Engineer: The target is a CARD domain-containing protein from Patella caerulea.

Target sequence: MDQEKGRKPMSPQDQKQIQKNWGFLRENLRDHITLIRDALFAKMVLNTVDKAKIDKVIKTDDDDTAIDELLKILMRSDDGSFEKFVCCLKECGFHHMVTELCSEDNQDEDIVTTGEGG

Starting minibinder sequence: SERERFLRQMSDFLESLAREAAEALEKLRRAGASEGELEEMRRAYRSILRTARKNLQALLREIEARQ

Here is the predicted structure of the unmutated complex.
Amino acid sequence: MDQEKGRKPMSPQDQKQIQKNWGFLRENLRDHITLIRDALFAKMVLNTVDKAKIDKVIKTDDDDTAIDELLKILMRSDDGSFEKFVCCLKECGFHHMVTELCSEDNQDEDIVTTGEGG
Amino acid sequence: SERERFLRQMSDFLESLAREAAEALEKLRRAGASEGELEEMRRAYRSILRTARKNLQALLREIEARQ
């Protein structure tokens, strides 16, 4: 994971977005696991090892479990990977997912403190 | 060579993507998908393939620049 020192990890805010929306993401991507896997691999968010793990889970378990594995990998990815994931959703035609992920309800109104980075 | 190994991996990956696209379209067709739904899937994989080629070519250029 951290082979190159100085790589920036995904921000806590982006990680929280993924965690908060985990069920929504699984439900909406389960029938499209191979499409989103391919889109993320094309953008190099997934590397060869990551893809092999997902491919194995698809074969040995089910698509829901494969989505869970994909999201775990995304959580451990570099800064900017969540933006690439959102771009993949757009390019794959999942505009409704992008709208929902960016809605005011999903931004969580409990974020009242300022300046506290993650 | 490293360059020749990468080119083979790149070609294999792009062929695999093309196969995935054909399988996804066939599944949608069997499920009774509309022409609009089929066209959306084609567009998605076309974009994926374009992105993959672009990124793989950039990596190839980096390999060539290091040698």

Analyst: All structures and effects discussed here are computed predictions, plausible but not confirmed by measurement.

Engineer: The first round is L17W. Leu17, on the binder's first helix, rests against the target's Asp38. What does tryptophan do there?

Analyst: It is predicted to impair binding severely compared with the starting design, which remains our reference. The variant has no reliable placement on the target, perhaps because the indole ring needs more room than leucine leaves.

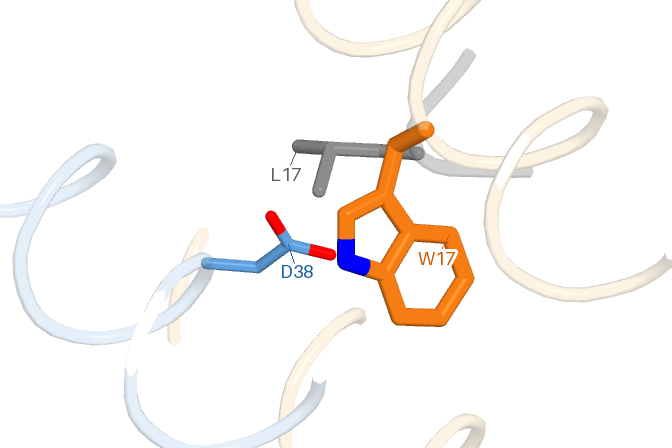
L17W beside target Asp38, with the old side chain in gray, the new one in orange and the target's residues in blue. Only one of the repeated predictions is pictured each time, with dashes for its possible hydrogen bonds; the text goes by what most predictions agree on, which may be fewer bonds.

Engineer: How about I48F, on the second helix? Ile48 lies against the target's Asp38 and Ala39.

Analyst: That is a far poorer predicted binder, with no dependable bound arrangement. Isoleucine probably fits closely against the target helix, where a rigid aromatic ring would be hard to accommodate.

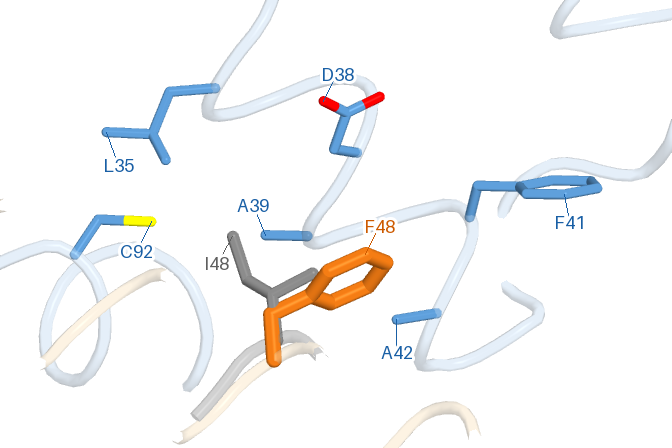
I48F laid onto the reference's pose, with target residues including Asp38, Ala39 and Ala42.

Engineer: E20D shortens an acidic side chain on the first helix. Glu20 forms a salt bridge with target Arg37 and sits near the like charge of target Asp38.

Analyst: This mutation is predicted to improve binding greatly, and the variant becomes the reference. Asp20 keeps the salt bridge, is still near Asp38, and now also meets target Thr34. The charge is unchanged, so the gain likely comes from a snugger fit of the shorter side chain.

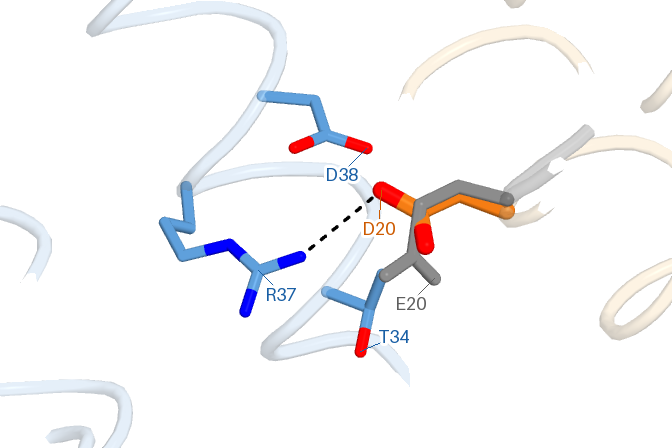
E20D with target Thr34, Arg37 and Asp38.

Engineer: With Asp20 carried forward, what about M41N? Met41, on the second helix, leans on target Leu35.

Analyst: Predicted binding is much poorer. Asn41 only grazes Leu35, and although binder Ala44 picks up a contact with that leucine, it does not make up the loss. A short polar amide is probably a poor substitute for methionine against a hydrophobic side chain.

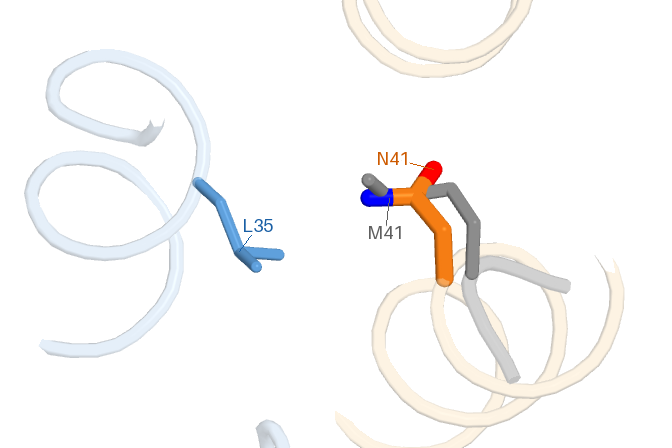
M41N with target Leu35.

Engineer: Further along that helix, Ser47 just brushes target Glu91. What happens with S47N?

Analyst: Predicted binding is essentially unchanged, so the reference keeps serine. Asn47 makes no lasting contact with the target, which suggests that serine's light touch contributes little.

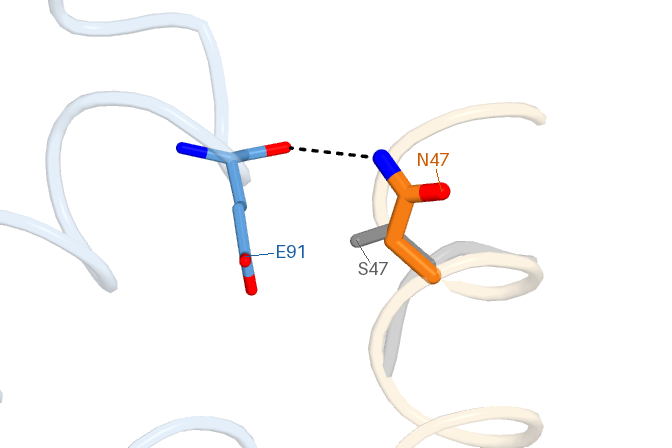
S47N with target Glu91.

Engineer: I48N returns to the isoleucine that sits on target Asp38 and Ala39, this time with a polar residue of similar size.

Analyst: It is predicted to impair binding heavily. Asn48 holds on to Ala39 but loses Asp38, while binder Ala44 gains a contact with target Leu35. Avoiding bulk seems not to be enough here, and isoleucine's branched, nonpolar surface probably matters too.

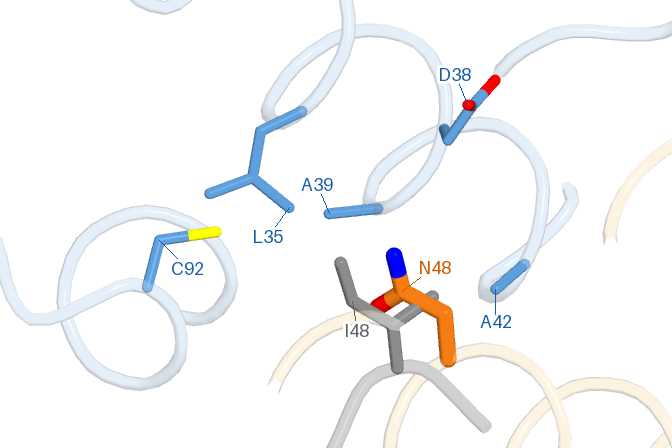
I48N with target residues including Leu35, Asp38 and Ala39.

Engineer: And D20T? Asp20 touches target Thr34 and pairs with target Arg37, close to the negative charge of target Asp38.

Analyst: The variant is a much poorer predicted binder, so Asp20 stays. Thr20 only skims those residues, and the salt bridge is gone. Any relief from repulsion by Asp38 appears to be outweighed by the lost pairing and looser packing.

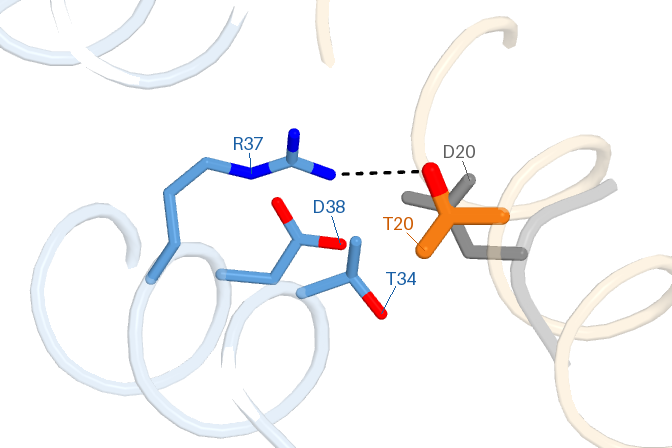
D20T with target Thr34, Arg37 and Asp38.

Engineer: Tyr45, on the second helix, covers target Leu35 and Asp38 and hydrogen-bonds to the latter. How does Y45S fare?

Analyst: A large loss of binding is predicted, and no trustworthy complex emerges. Serine keeps a hydroxyl, but it is probably too short to reach Asp38 or replace the ring's cover of Leu35.

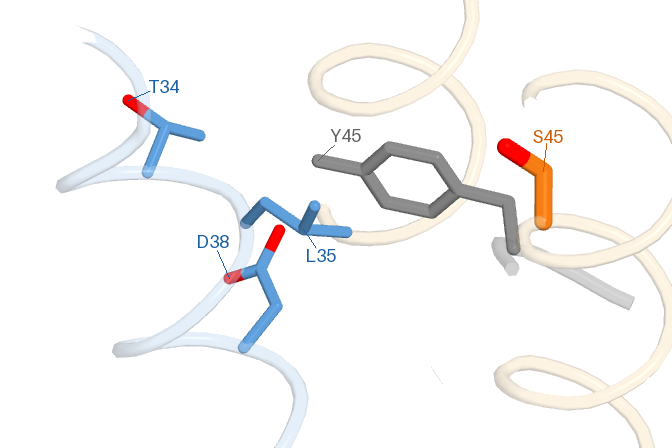
Y45S laid onto the reference's pose, with target Thr34, Leu35 and Asp38.

Engineer: L56F changes a second-helix leucine that has no consistent contact with the target.

Analyst: This is a better predicted binder, and it takes over as the reference, now carrying E20D+L56F. Phe56 settles against target Phe41 and Met44, the latter in a loop. The larger ring likely reaches a hydrophobic patch that leucine cannot, and both aromatic and methionine side chains make good partners for it.

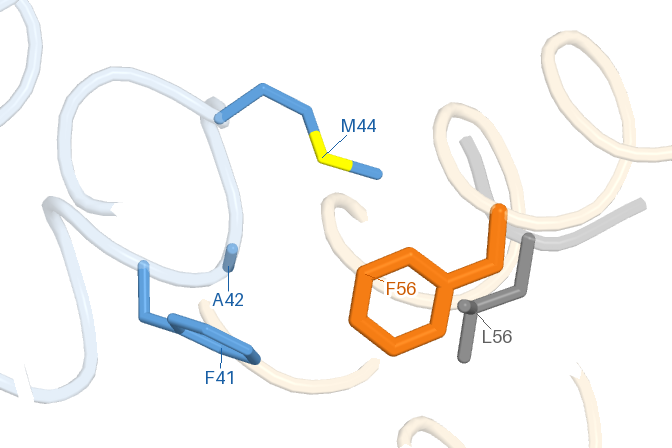
L56F with target Phe41, Ala42 and Met44.

Engineer: I48K puts a positive charge where isoleucine meets target Asp38 and Ala39. What is the result?

Analyst: It is predicted to impair binding sharply, and the binder's position becomes uncertain. Pairing with Asp38 might seem possible, but this spot apparently needs compact nonpolar packing, and partly burying a charge is costly.

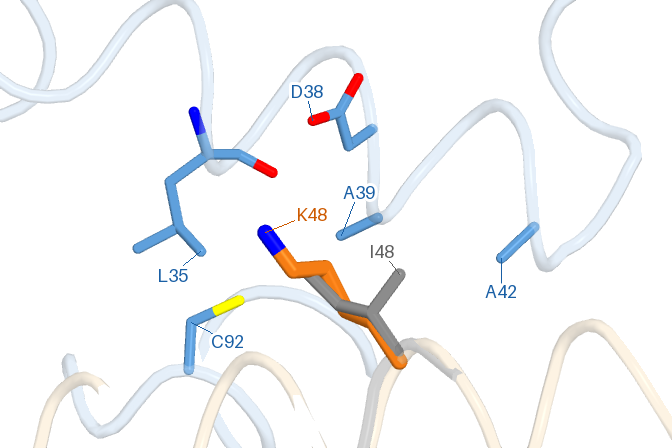
I48K laid onto the reference's pose, with target residues including Leu35, Asp38 and Ala39.

Engineer: What about lysine in place of the serine that lightly touches target Glu91, S47K?

Analyst: It is neither a better nor a poorer predicted binder, and the reference stands. Lys47 does lie against Glu91, but no salt bridge appears. The position may be exposed enough to water that the added contact is worth little.

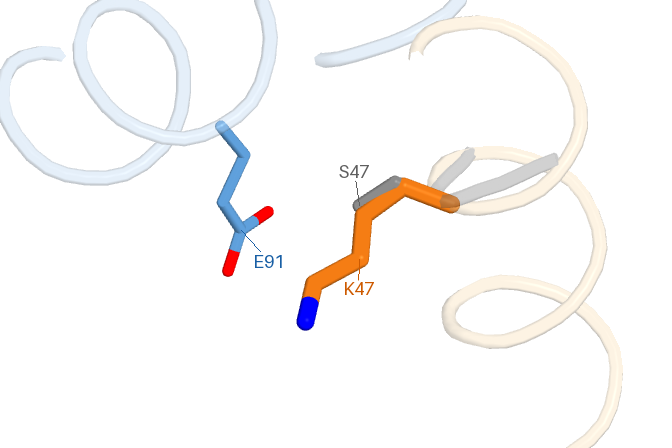
S47K with target Glu91.

Engineer: Asn55, on the second helix, hydrogen-bonds to the backbone of target Ala42 and contacts target Met44. What does N55V do?

Analyst: Valine makes a poorer predicted binder. The binder sits differently on the target, and Val55 has no stable contact with it. Valine's side chain cannot form hydrogen bonds, so the link to Ala42 may help hold the original alignment.

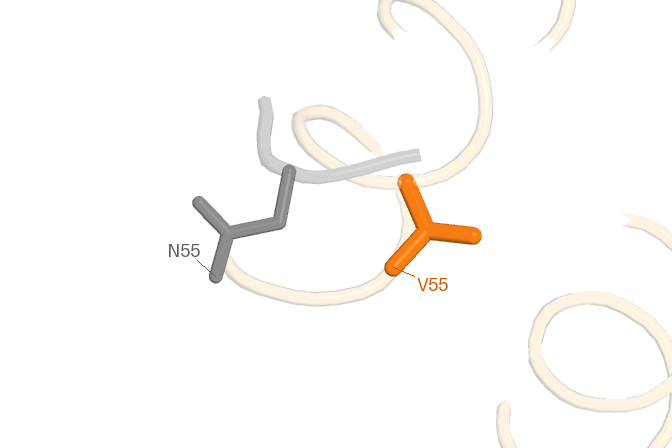
N55V with the two binders superimposed and no target residue near enough to draw.

Engineer: I48Y gives the position facing target Asp38 and Ala39 a ring with a hydroxyl.

Analyst: Tyrosine is predicted to impair binding greatly, leaving no convincing bound arrangement. Phenylalanine, asparagine, lysine and tyrosine all fall well short of isoleucine, which points to a site that is selective for both size and hydrophobicity.

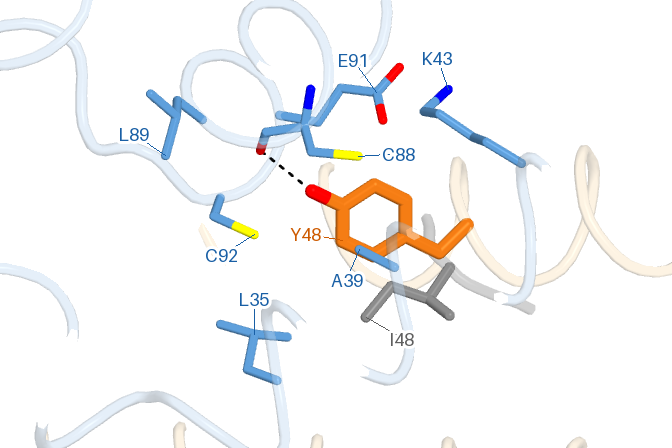
I48Y with target residues including Leu35, Ala39, Lys43 and Cys92.

Engineer: Back on the first helix, Ala21 has no regular contact with the target. What about A21E?

Analyst: That mutation is predicted to impair binding, so alanine stays. Glu21 makes no regular contact either, and the contacts therefore do not explain the loss.

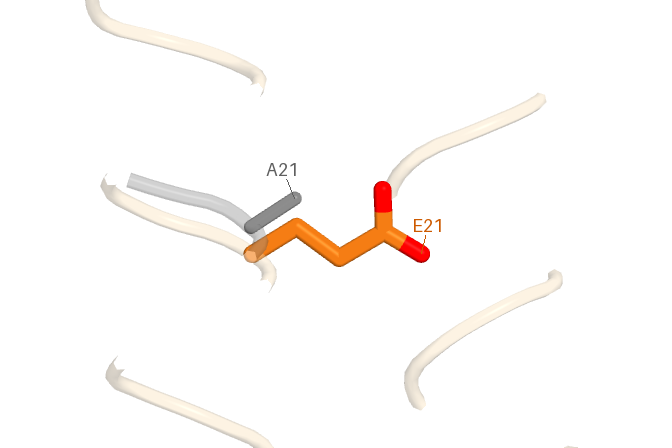
A21E, with no target residue near enough to draw.

Engineer: In the current reference, Tyr45 still rests on target Leu35 but no longer shows its contact with target Asp38. How does Y45M compare?

Analyst: It is a far poorer predicted binder and cannot be placed on the target with confidence. Since neither a small hydroxyl-bearing residue nor a flexible hydrophobic one replaces tyrosine, its broad, rigid ring may be what counts.

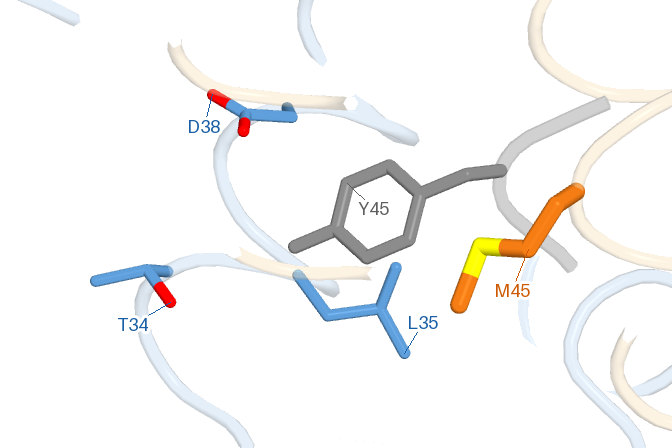
Y45M with target Thr34, Leu35 and Asp38.

Engineer: F56W enlarges the ring that sits against target Phe41 and Met44.

Analyst: Tryptophan is predicted to impair binding, and the reference keeps Phe56. Trp56 stays on Phe41 but loses Met44. Phenylalanine seems to match this patch, with leucine falling short of it and tryptophan shaped less well to lie across it.

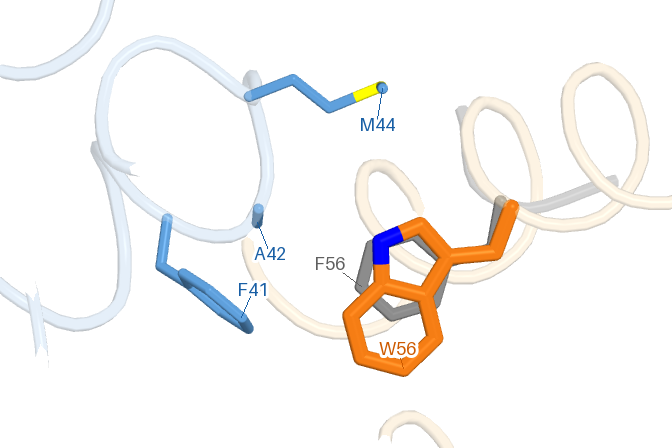
F56W with target Phe41, Ala42 and Met44.

Engineer: Which design comes out best overall?

Analyst: The one carrying E20D+L56F. It is a far better predicted binder than the starting design, and its interface is modelled with confidence.

Final sequence: SERERFLRQMSDFLESLARDAAEALEKLRRAGASEGELEEMRRAYRSILRTARKNFQALLREIEARQ

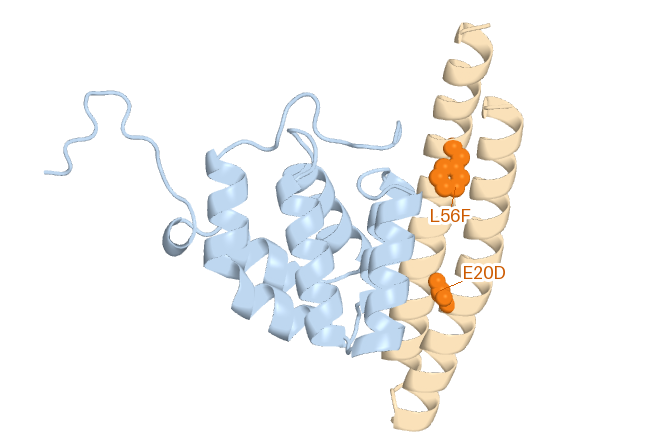
The whole final complex, with the target in pale blue, the binder in pale orange and the side chains changed by E20D+L56F as orange spheres.

Engineer: So what does this target want from a binder?

Analyst: The predictions favor two helices packed closely along the target's stretch from Thr34 to Met44. At the center, they favor a compact, branched hydrophobic residue, Ile48, against target Asp38 and Ala39, and an aromatic Tyr45 over target Leu35. Methionine is preferred to asparagine at binder position 41, although it is not among the final design's steady contacts.

At one end, a short acidic Asp20 pairs with target Arg37 and fits against Thr34. At the other, Asn55 supplies a hydrogen bond to the backbone of target Ala42, while Phe56 covers target Phe41 and Met44. Binder Phe13, Ala44, Thr51, Ala52 and Leu59 also line the interface, but no round tests them. Position 47 tolerates asparagine or lysine without benefit.

The predictions argue against tryptophan in place of binder Leu17 or Phe56, aromatic or polar residues at 48, and glutamate at 21. They also disfavor giving up the charge at 20, the ring at 45 or the amide at 55.